The target is the bacterial addiction module toxin RelE: MDVVLSKNATKQFNRLPKTEQSKIRKKLIILKEDPYSGKQLSGNLNGLFSFKTWPFRIIYEINKKKKRVEVSKIAHRQGAYRN

The starting nanobody, numbered sequentially along its chain, is: QVQLVESGGGLVQAGGSLRLSCAVSGRISSTYAAGWFRQAPGKEREFVATITGSGGDTLYADSVKGRFTISRDTAKNMVFLQMNSLKIEDTALYYCAVDDRDAGDFYYAWFAFKYWGQGTQVTVSS

All structures and outcomes here are computed, so each verdict on a mutant reflects a predicted interface and not a laboratory measurement.

The first mutant, W110V, is predicted to bind more weakly than the starting design, which remains the incumbent. The binder's W110, in CDR3, rests against R25 in a target helix, and with valine the complex cannot be modelled reliably. A broad indole ring probably offers the long arginine side chain a surface that a short, branched residue cannot.

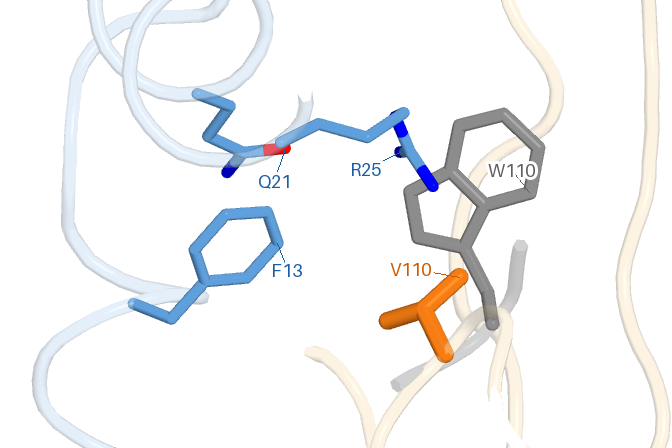
W110V near target F13, Q21 and R25, with the old side chain in gray, the new one in orange and target residues in blue. The close-ups each come from a single predicted structure, whose polar contacts are dashed; a bond that most other predictions lack is treated as absent in the text.

Y108N scores below the incumbent. This CDR3 tyrosine lies against V4 on a target strand, whereas the asparagine mutant finds no dependable binding mode. A small polar amide is presumably a poor substitute for an aromatic ring beside a hydrophobic valine.

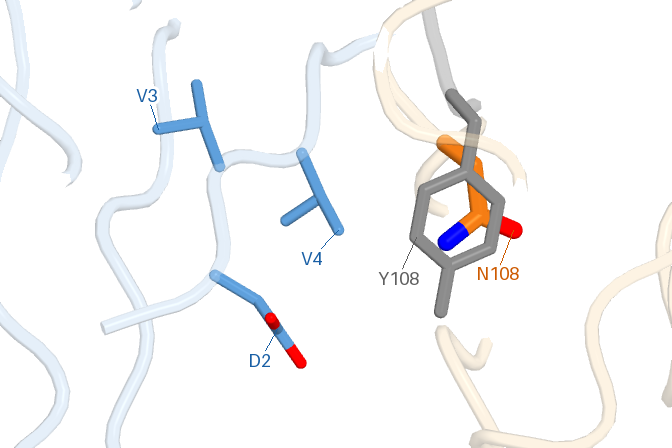
Y108N with target D2, V3 and V4.

With F106L, predicted binding weakens. In CDR3, F106 spans the target's V4, L5, S6 and E70. Leucine is also hydrophobic, yet leaves the docking uncertain, which suggests that the width and flatness of the ring matter.

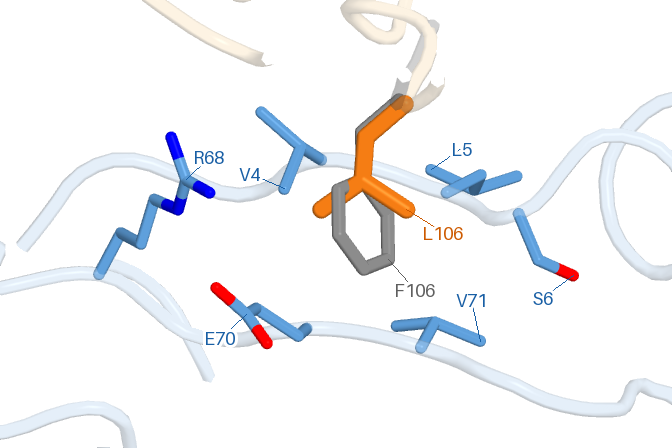
F106L among target V4, L5, S6, R68 and E70.

Y108L also scores below the incumbent. Leucine might seem a natural partner for the target's V4, but no trustworthy complex emerges. Taken with the asparagine result, this implies that tyrosine supplies something beyond hydrophobicity, perhaps its reach or shape.

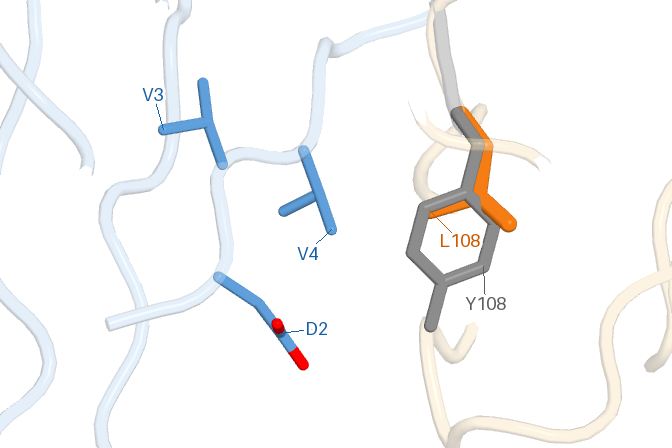
Y108L beside target D2, V3 and V4.

The CDR2 mutation L59S is predicted to bind more weakly. The binder's leucine nestles against K7, T10 and K11 on a target helix, and the serine mutant cannot be placed with confidence. Lysines have long hydrocarbon stems beneath their charged tips, and serine is probably too small and polar to cover them.

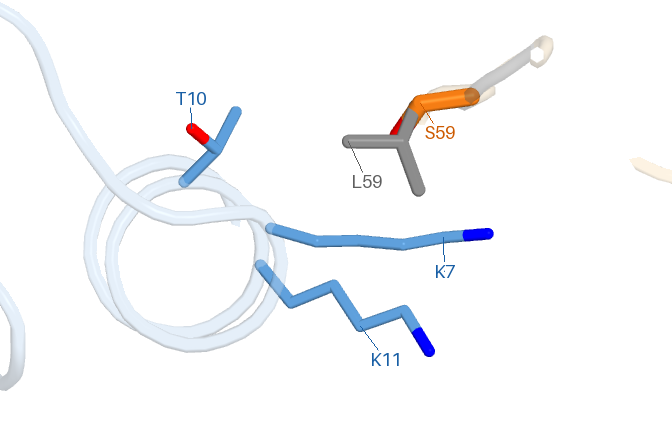
L59S, overlaid on the earlier design's pose, with target K7, T10 and K11.

Y107G scores far below the incumbent. The backbone of this CDR3 residue hydrogen-bonds to that of the target's L5, while the residue also contacts S6, K7 and T10. The glycine mutant has no reliable pose. Glycine could still form the backbone bond in principle, but it removes the ring and adds flexibility, which may unsettle the pairing.

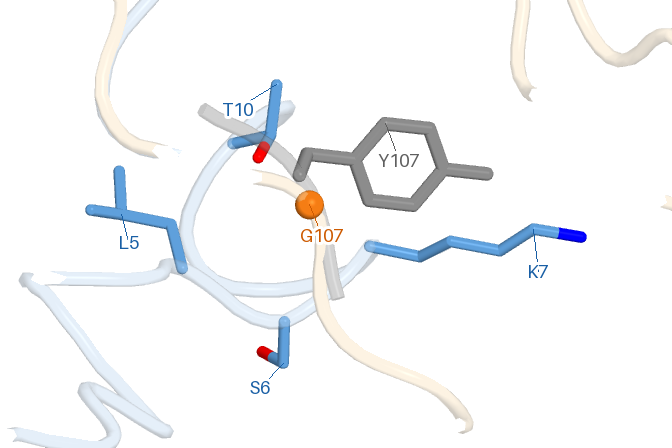
Y107G with target L5, S6, K7 and T10.

A103I + F111W, both in CDR3, is predicted to bind more tightly and becomes the incumbent. Where A103 only grazed the target's V4 and R68, isoleucine sits firmly against V4. W111 keeps the phenylalanine's contacts with target R25 and L28 and extends to F13. Elsewhere, the binder's R101 stops packing against D2 while keeping that salt bridge, D102 loses its salt bridge to K66, and Y108 leaves V4. Added hydrophobic coverage plausibly outweighs these losses, although neither mutation can be credited alone.

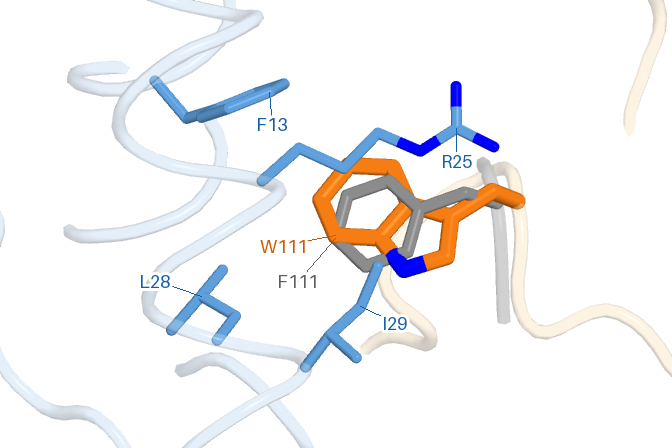
The F111W mutation with target F13, R25, L28 and I29.

Predicted binding is far weaker for R101D than for the new incumbent. R101, in CDR3, forms a salt bridge with the target's D2, and the aspartate mutant yields no convincing complex. Reversing the charge likely turns an attraction into a repulsion.

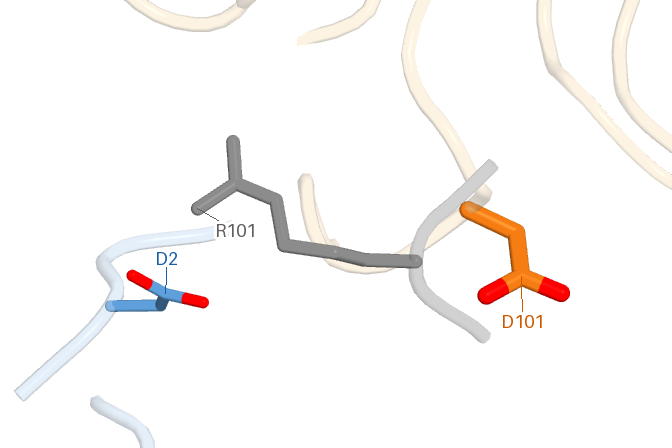
R101D, overlaid on the earlier design's pose, near target D2.

On this background, F106L scores far below the incumbent. The phenylalanine now touches the target's R68 as well as V4, L5, S6 and E70, and leucine again leaves the pose unresolved. The larger residues at binder positions 103 and 111 evidently do not compensate for the missing ring.

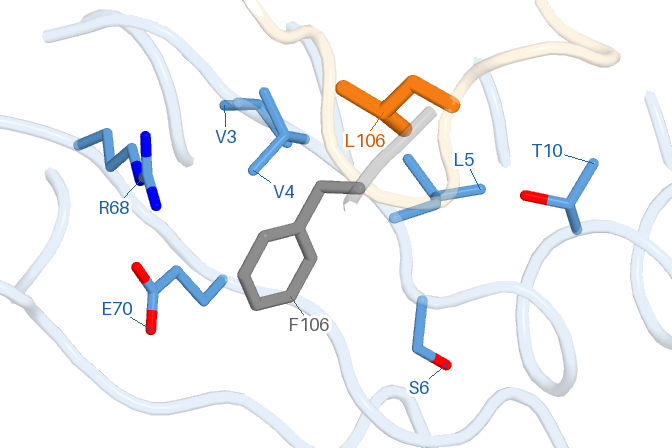
F106L, overlaid on the earlier design's pose, with target V4, L5, S6, R68 and E70.

D57L is predicted to bind far more weakly. This CDR2 aspartate pairs with the target's K7, and without it no dependable arrangement is found. Leucine could lie along a lysine's stem but cannot balance its charge, so the salt bridge appears to be important.

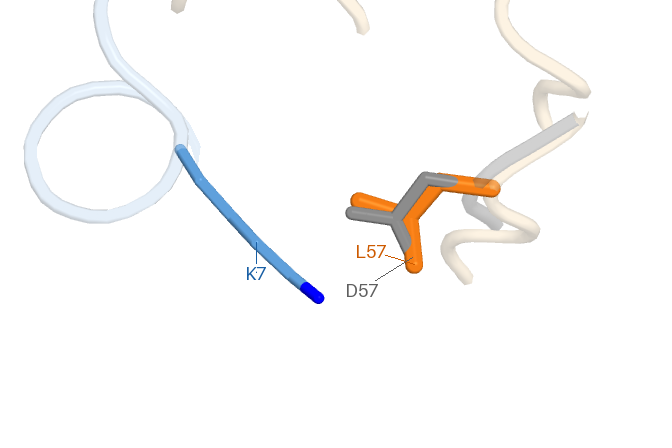
D57L, overlaid on the earlier design's pose, beside target K7.

The double mutant I103L + A109E scores far below the incumbent. It alters the isoleucine lying against the target's V4 and a CDR3 alanine that just brushes V3 and L5, and the resulting complex is too uncertain to interpret. A charge beside these nonpolar residues is a plausible liability, but the change in branching at position 103 may also contribute.

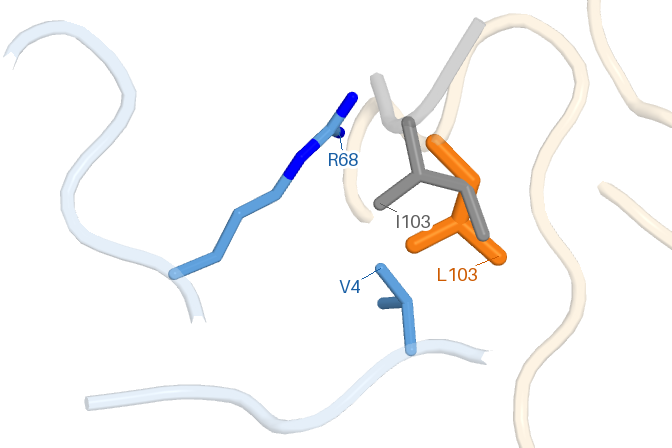
The I103L mutation with target V4 and R68.

A109L is predicted to bind far more tightly and takes over as the incumbent. In place of alanine's glancing contact with the target's V3 and L5, leucine presses against L5 and F13, apparently filling hydrophobic space between strand and helix. The neighbouring binder residue Y108 also regains V4 and now both lies against D2 and hydrogen-bonds to it. The benefit may therefore include a better-seated loop.

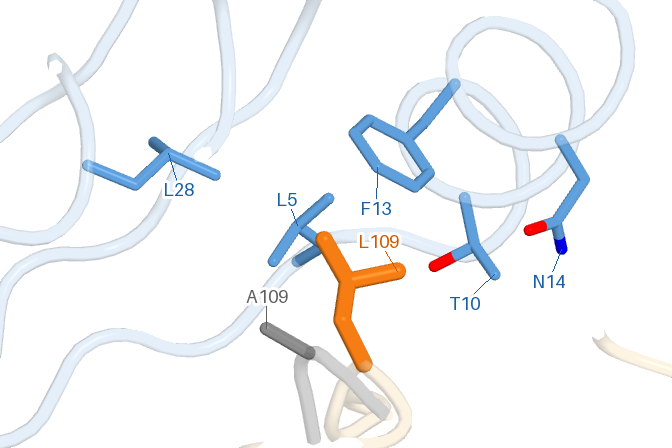
A109L with target L5, T10, F13, N14 and L28.

Applied to this incumbent, F106L again scores far below it. The ring still covers the target's V4, L5, S6, R68 and E70, and its replacement still prevents a confident model. The same direction of effect on three backgrounds argues for a requirement of the site itself.

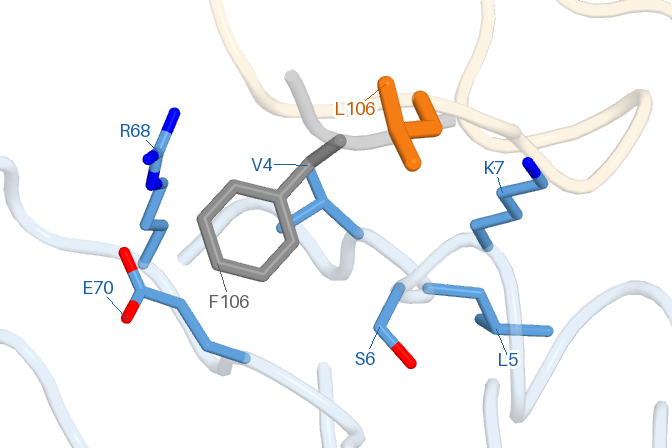
F106L with target V4, L5, S6, K7, R68 and E70.

For L109I, the prediction is far weaker binding. Isoleucine reaches the same target residues, L5 and F13, so the direct contacts do not explain the drop. Nearby, however, the binder's Y108 loses both its hydrogen bond and its packing with D2, and W110 parts from R25, although D102 gains a backbone hydrogen bond to R68. Branching closer to the backbone may shift the loop enough to displace its neighbours.

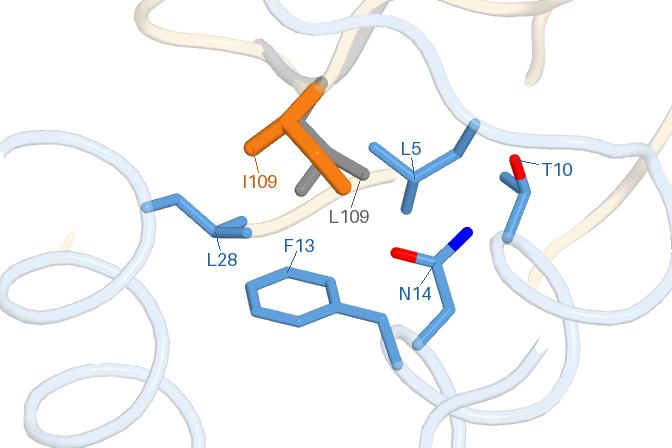
L109I with target L5, T10, F13, N14 and L28.

L109D likewise scores far below the incumbent. Aspartate only skims the target's V3, L5 and L28, giving up leucine's close fit to L5 and F13. The binder's W110 picks up T10 and F13, but F106 loses R68, Y107 loses T10, and Y108 no longer hydrogen-bonds to D2. A short, charged side chain probably leaves the site underfilled and is costly to shield from water.

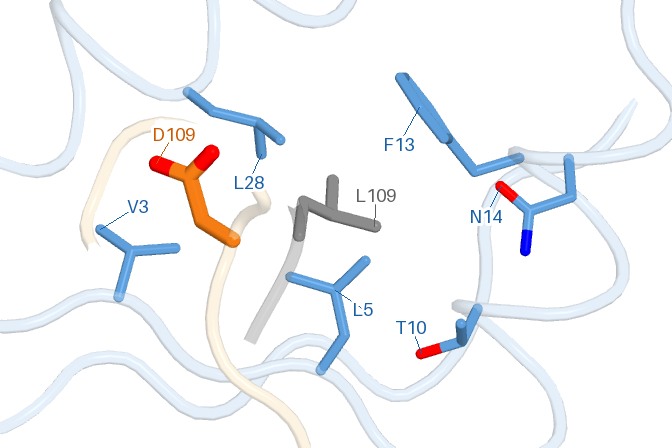
L109D with target V3, L5, T10, F13, N14 and L28.

F106Q is predicted to bind far more weakly. Glutamine makes only faint contact with the target's L5, S6 and K7, where phenylalanine covered a patch from V4 to S6 along with R68 and E70. The binder's Y108 also stops packing against D2. Since neither a polar chain nor leucine serves here, the aromatic ring seems to be the useful feature.

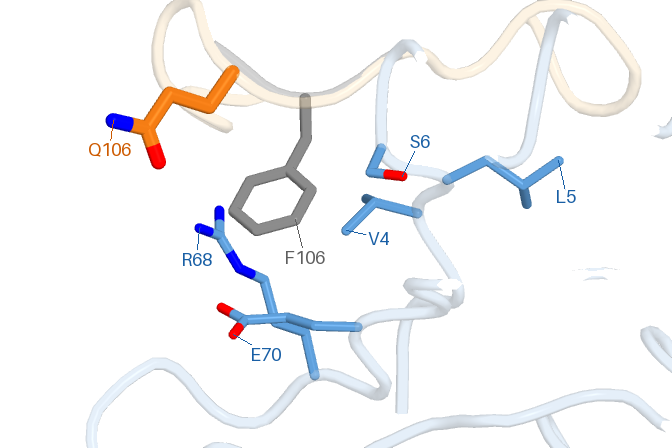
F106Q with target V4, L5, S6, R68 and E70.

T52N scores above the incumbent and replaces it. Neither threonine nor asparagine at this CDR2 position makes a steady contact with the target. Elsewhere, the binder's D102 gains a backbone hydrogen bond to R68, while Y107 loses contact with S6. An indirect effect on loop conformation is possible, but the contacts give no clear explanation.

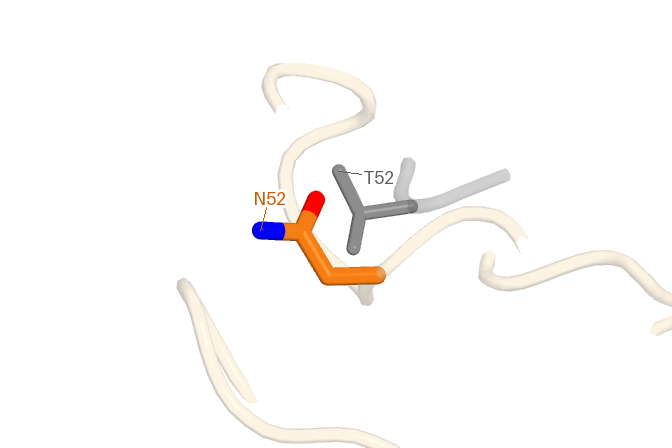
T52N, with no target residue close enough to be drawn.

On the updated incumbent, Y108N is predicted to bind far more weakly. The tyrosine now hydrogen-bonds to the target's D2 and lies against both D2 and V4, and asparagine once more gives no credible pose. Although an amide can donate a hydrogen bond, it probably lacks the length and surface to perform both roles.

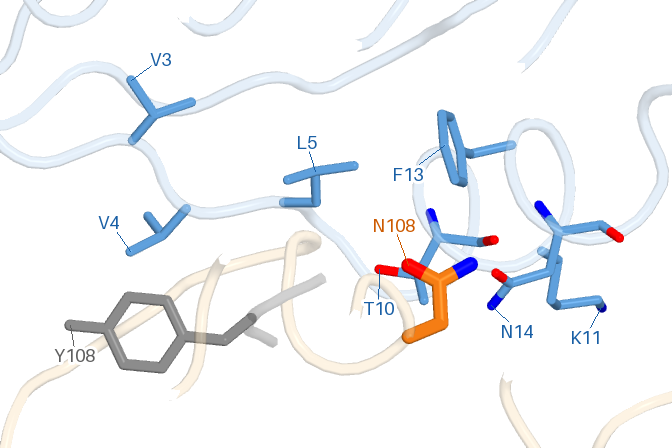
Y108N, overlaid on the earlier design's pose, with target V3, V4, L5, T10 and F13.

The best design overall carries T52N + A103I + A109L + F111W. It scores far above the starting nanobody and has a confidently predicted interface. Its sequence is: QVQLVESGGGLVQAGGSLRLSCAVSGRISSTYAAGWFRQAPGKEREFVATINGSGGDTLYADSVKGRFTISRDTAKNMVFLQMNSLKIEDTALYYCAVDDRDIGDFYYLWWAFKYWGQGTQVTVSS

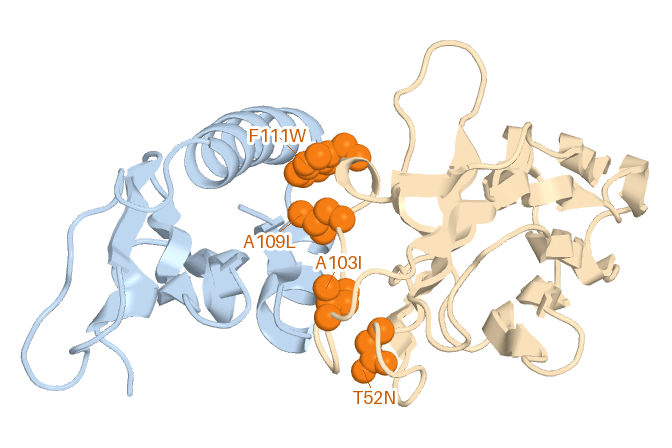
The whole final complex, with the target in pale blue, the binder in pale orange and the side chains that differ from the start as orange spheres.

Against RelE, the predictions favor a binder whose CDR3 lays large aromatic and hydrophobic residues across the target's N-terminal strand and the adjacent helices. F106 covers the strand surface around V4 and E70, Y107 pairs its backbone with L5, and Y108 combines contact with V4 and a hydrogen bond to D2. Position 109 is best served by leucine against the target's L5 and F13, and position 110 by tryptophan against R25. Isoleucine at 103, on V4, and tryptophan at 111, on F13, R25 and L28, are favored as a pair.

Around this core, the predictions favor complementary charges: the binder's R101 opposite D2, and D57 opposite K7, with the hydrophobic L59 covering K7, T10 and K11. Framework contacts from F47 to the target's N14 and from D62 to R15 are present in both the starting and final designs but are untested. Asparagine is preferred to threonine at binder position 52 for reasons that remain unclear.

The changes to avoid, by these predictions, are replacing the aromatics at 106, 107, 108 and 110 with smaller residues, removing or reversing the charges at 57 and 101, making position 59 small and polar, and placing an acid at 109. Hydrophobicity alone appears insufficient, since even leucine for phenylalanine at 106, or isoleucine for leucine at 109, is predicted to weaken binding.